Designing a minibinder against MraZ

Target, the transcriptional regulator MraZ from Gammaproteobacteria: MFRGYDELTMDAKGRIGLPTRYHDRVLAECQGKFVLTVDLREPCLVLYPLTEWEGIEARFNALPGSNPAIAMLKRRILGYATEISLDSAGRFLISPELRQFARLDKHVVLAGQGKKCEIWLKATWDALQAQILAEDFSAADLAQAIDTLAL

Starting binder, 64 residues long: QSFLDRFSPEERAFFREMVREAEELAKDPDLRAIFPDLDDEELRQILMELALEQLEEQARRRRQ

Computed backbone of the complex, before any changes:
């Protein structure tokens, strides 16, 4: 469902608008209701349609509940989770805590990831894209060096 | 000089158990479905990092 990316502007109250191409489908499928939380690795937010989030939550509940690593995952992902709804203009609010986590300013990127979206500070997104290109070159050089040493 | 030298025998045993569990958990289908963009090794590594964070916090409290 969600694919491509959009550069968006966050207003002074912390709202961004979901791109209009998604509006009809999200209203039909989840009544414009979402959960916003943090990514486990990257300094970005993750936006799930509520129906998709319910599956995520059920899967967390199926994991061994006394395991310390599982408890830590739940504390981070479920702990930041905030239910949000689109307003009549198709906008939603990002809480101050979540804005601080991702260091958001008014320039954000919404990146589609299939069943979910990511929300990034534009500057961080741009830097990551440049870093990925550099790492691809570096990773190939490292792999060749390791292969040479093994001989 | 192992990175484990700063941990008690109980903390080292906990870490060994978490290493074993991380290998099993990284293959758990519900955990994989939550993080579909991570491969087995990435997920295992994240679980190990979380275990180390907990171990370091325990060691810090023990030294107060």

The site on MraZ is mostly helical, with adjoining loops. It combines nonpolar residues, including L40, F60, L63, P68, I70, M72 and L73, with polar N67 and positively charged R41, R59, R75 and R76. All structures and outcomes here are computed, not measured. Each variant makes one binder mutation in the current lead, which is initially the starting design.

What does E53->Q, in binder helix 4, do?

Prediction: Binding is expected to stay about the same. E53 forms a salt bridge with target R76, whereas neutral glutamine finds no lasting partner. The current lead keeps E53.

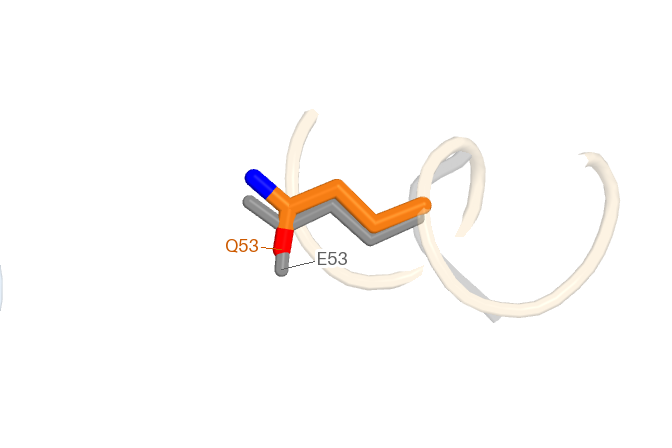
E53->Q, with the old side chain gray and the new one orange; target residues, blue in other close-ups, are too distant to appear. Each close-up shows one of several predicted models, with close polar atoms joined by dashes; some don't hold up in repeat predictions, and the text doesn't count them.

And E53->L at the same position?

Prediction: This variant is expected to be a comparable binder and is not adopted. Leucine also gives up target R76 without a replacement, suggesting that this salt bridge adds little.

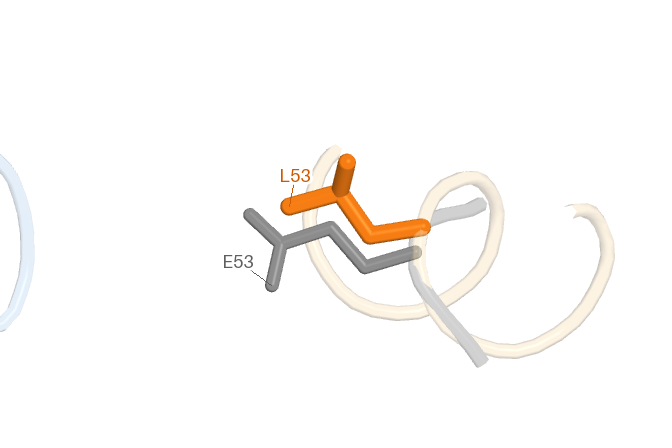
E53->L, with no target residue near enough to show.

How does L31->F, in helix 3, fare?

Prediction: Little change in binding is expected, so L31 stays. Leucine rests against target L63 and L73, while phenylalanine keeps only L63. New contacts from binder E21 to target P68 and from binder L47 to target A69 may offset the loss.

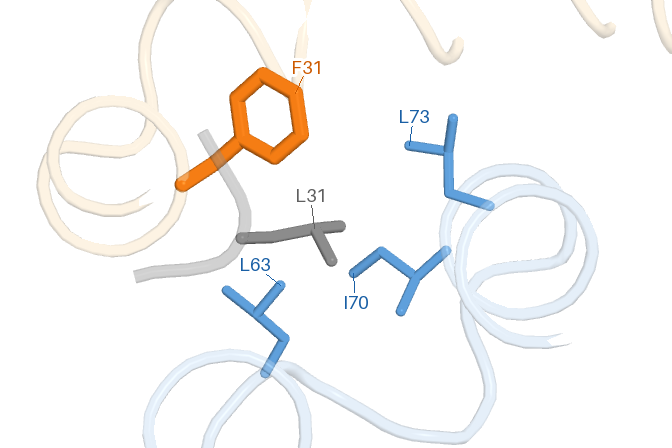
L31->F beside target L63, I70 and L73.

What follows from Q54->Y in helix 4?

Prediction: The variant is expected to be a stronger binder and becomes the current lead. Glutamine only grazes target M72, but tyrosine packs against both P68 and M72. Its broad ring probably covers these nonpolar side chains better than a flexible, polar amide can.

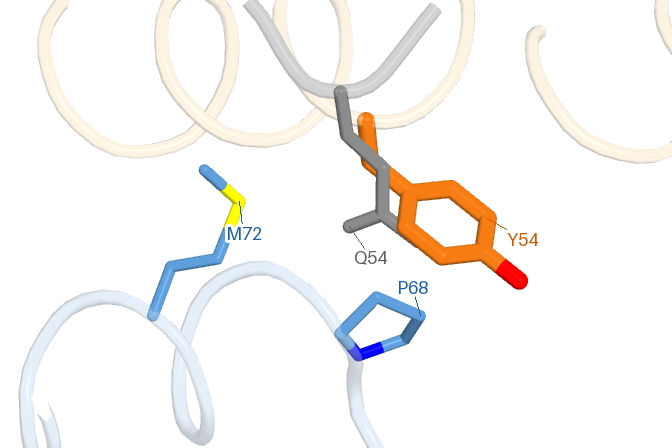
Q54->Y beside target P68 and M72.

With Y54 in place, what does L25->R do in helix 2?

Prediction: A weaker binder is expected, and L25 stays. Leucine contacts target P64 and I70, whereas arginine lies against N67 and A69. Among other shifts, binder D30 loses its packing and salt bridge with target R59. The nonpolar spot that leucine covers seems poorly suited to a charge.

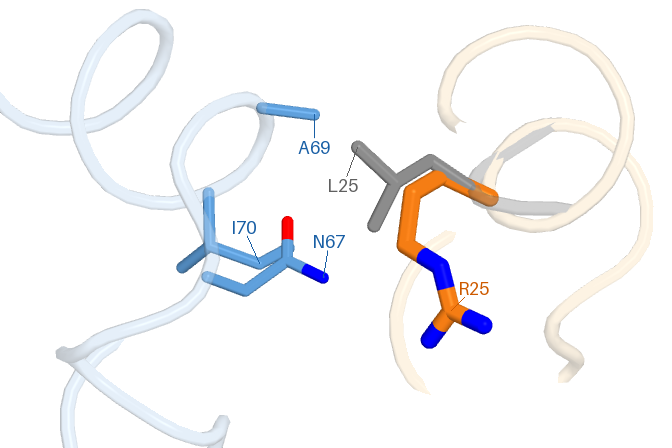
L25->R beside target N67, A69 and I70.

How does A33->E, in helix 3, compare?

Prediction: It is expected to bind about as well as the current lead and is not kept. Both alanine and glutamate lean on target R59, and no salt bridge appears despite the opposite charges.

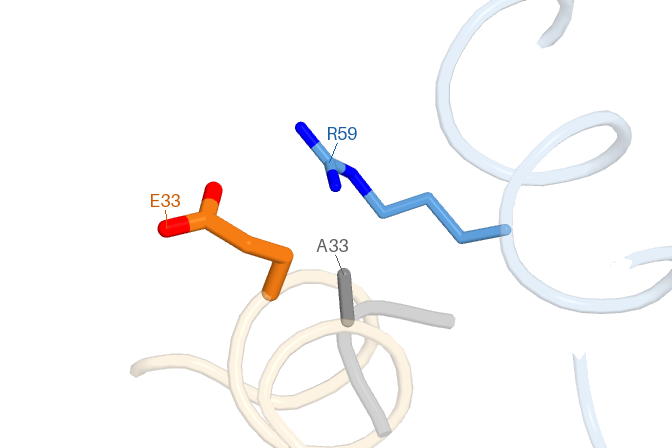
A33->E beside target R59.

What about A33->G?

Prediction: This is expected to be a stronger binder, and G33 joins Y54 in the current lead. Glycine gives up most of alanine's contact with target R59, but the backbone of binder P29 gains a hydrogen bond to that arginine. Removing the methyl group may let it reach the backbone.

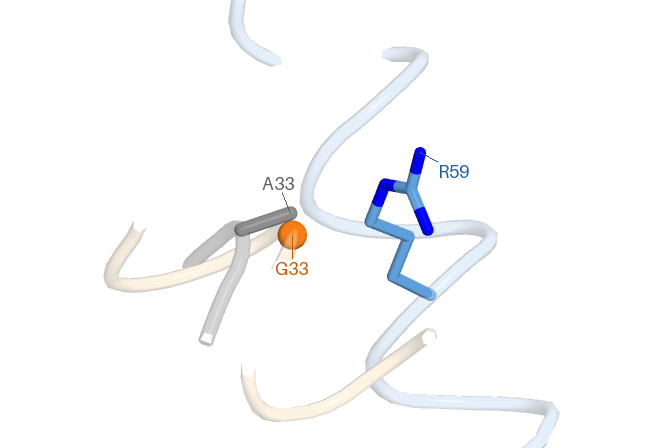
A33->G beside target R59.

What is the effect of M18->Y in helix 2?

Prediction: The variant is expected to be a weaker binder, so M18 remains. Methionine sits against target P68, while tyrosine contacts A69 instead. A flexible chain may fit the proline better than a rigid ring does here.

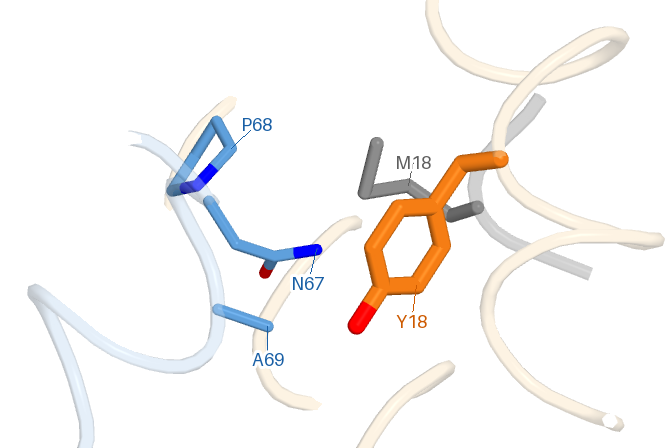
M18->Y beside target N67, P68 and A69.

How does L25->E turn out?

Prediction: It is expected to be a weaker binder and is set aside. Leucine's packing against target P64 and I70 gives way to glancing contact with P64, N67 and I70. With both charges disfavored, this position appears to need nonpolar contact.

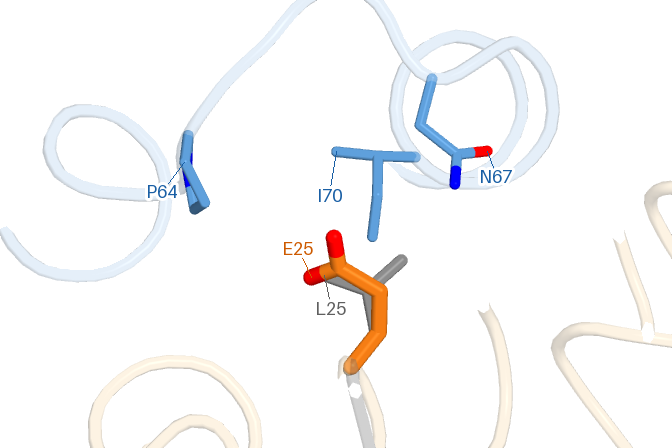
L25->E beside target P64, N67 and I70.

What happens with E21->L, also in helix 2?

Prediction: A much weaker binder is expected, and E21 stays. Glutamate hydrogen-bonds to target N67. Leucine's side chain cannot do so and makes no steady contact in return, which points to an important polar pairing.

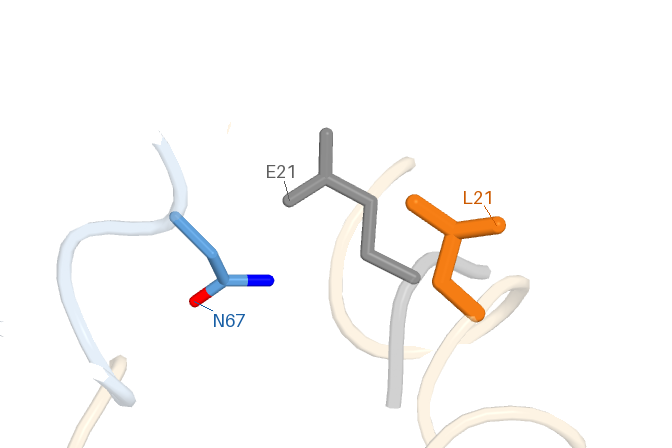
E21->L beside target N67.

What does G33->W do in helix 3?

Prediction: The result is expected to be a weaker binder, so G33 is retained. Glycine hardly meets target R59, whereas tryptophan lies against G55, I56 and R59. Binder F35 also gains contact with target F60, and binder E42 a salt bridge with target R41. However, the hydrogen bond from binder P29 to target R59 disappears, and it may matter more than these additions.

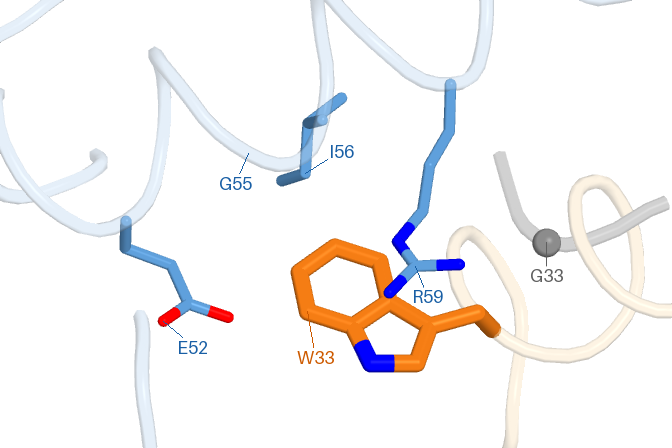
G33->W beside target E52, G55, I56 and R59.

How does F35->Y, in the loop after helix 3, fare?

Prediction: It is expected to be a stronger binder, and the current lead now carries G33, Y35 and Y54. Both rings pack against target L40 and L73, so the contacts do not explain why the added hydroxyl helps.

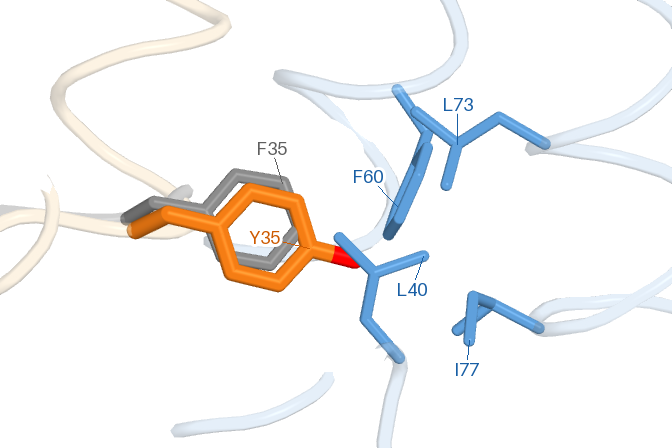
F35->Y beside target L40, F60, L73 and I77.

With Y35 present, what does M18->Y do?

Prediction: This variant is expected to be a much weaker binder and is dropped. Position 18 again trades target P68 for A69. This time binder Y35, L47 and L50 also lose contact with target L73, A69 and M72, respectively, suggesting that the ring unsettles the wider interface.

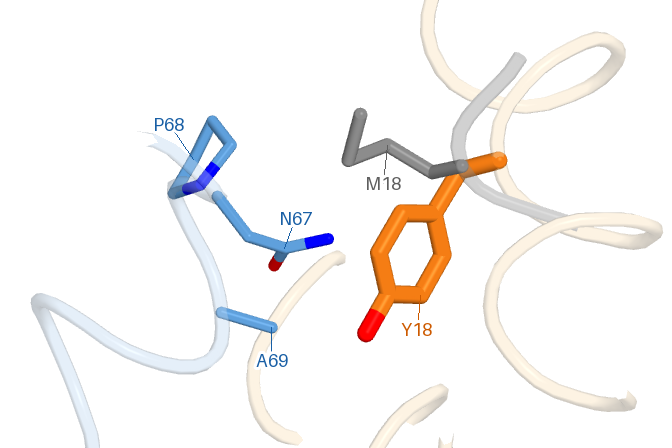
M18->Y beside target N67, P68 and A69.

What comes of L50->F in helix 4?

Prediction: A binder of similar strength is expected, and L50 stays. Phenylalanine keeps leucine's contacts with target A69, M72 and L73 and adds L40 and R76. Meanwhile, binder Y35 exchanges target L73 for F60, and binder E53 loses its salt bridge with target R76. The gains and losses may cancel.

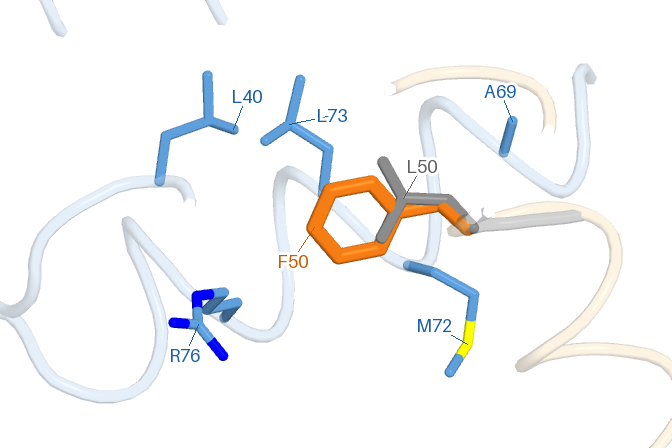
L50->F beside target L40, A69, M72, L73 and R76.

What is the effect of L4->E in helix 1?

Prediction: It is expected to be a weaker binder, so L4 remains. Neither residue holds a contact with MraZ. Elsewhere, binder Y35 and L47 lose target L73 and A69, while binder M18 and D30 gain target N67 and A62. The cause is unclear, though the charge might disturb the binder's own packing.

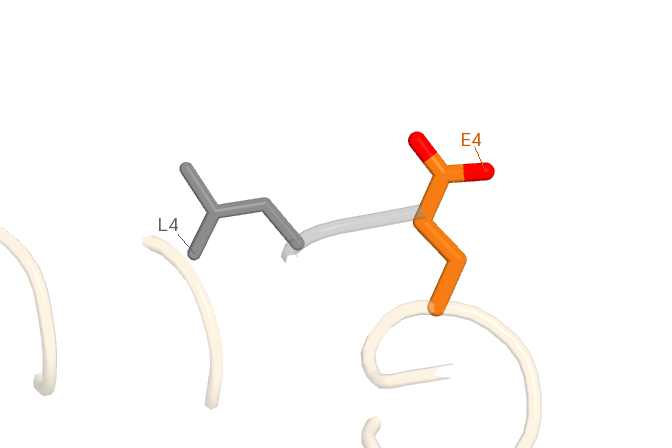
L4->E, with no target residue near enough to show.

How does I34->E, in helix 3, compare?

Prediction: A far weaker binder is expected, and I34 is kept. Isoleucine nestles against target R59 and F60, but the glutamate variant cannot be placed reliably on MraZ. Burying a charge against the phenylalanine ring is probably costly, even with an arginine nearby.

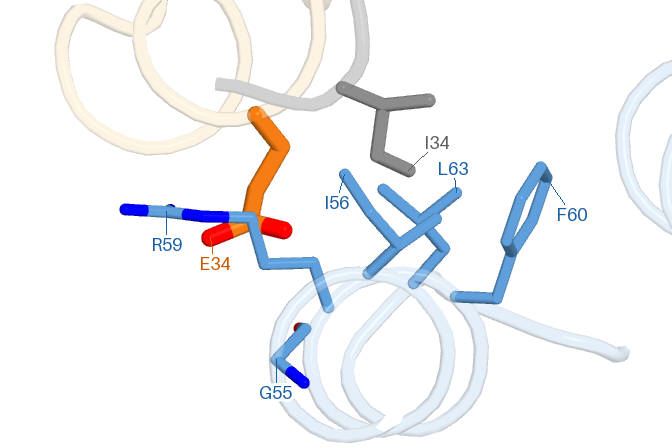
I34->E, overlaid on the earlier design's pose, beside target G55, I56, R59, F60 and L63.

What does L38->Y do in the loop before helix 4?

Prediction: The variant is expected to be a weaker binder and is not adopted. Leucine has no persistent target contact in the current lead, while tyrosine reaches target R41. Binder E49 also gains a salt bridge to that arginine, and binder D30 meets target A62. These added contacts leave the decline unexplained.

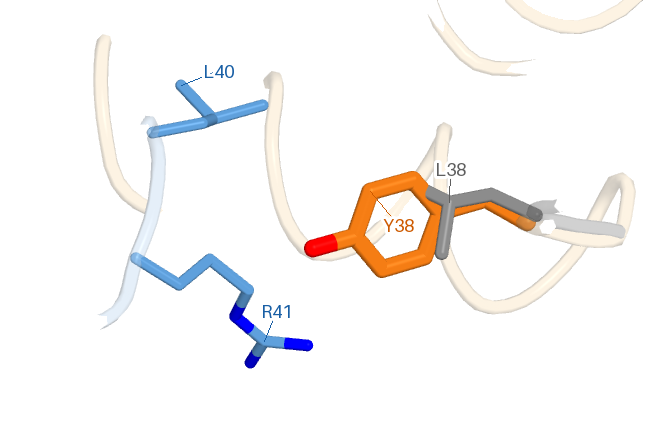
L38->Y beside target L40 and R41.

The best design combines A33->G, F35->Y and Q54->Y. Its interface is modelled with confidence, and it is expected to be a much stronger binder than the starting design.

Final sequence: QSFLDRFSPEERAFFREMVREAEELAKDPDLRGIYPDLDDEELRQILMELALEYLEEQARRRRQ

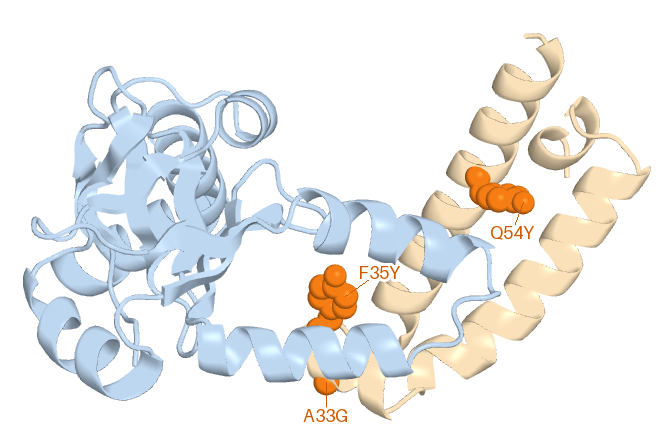
The final complex, with MraZ pale blue, the binder pale orange and the side chains that differ from the start shown as orange spheres.

Against MraZ, the predictions favor well-fitted nonpolar packing: binder M18 against target P68, L25 against target P64 and I70, and I34 against target R59 and F60. They prefer tyrosine at binder position 35, over target L40 and L73, and at position 54, over target P68 and M72. Leucine and phenylalanine serve about equally at binder positions 31 and 50.

Among polar contacts, they favor binder E21 paired with target N67, and glycine at binder position 33, which seems to open the P29 backbone to target R59. The salt bridge from binder E53 appears dispensable. The binder changes they disfavor are either charge at 25, glutamate at 4 or 34, leucine at 21, and large rings at 18, 33 or 38, even where a ring touches more of the target.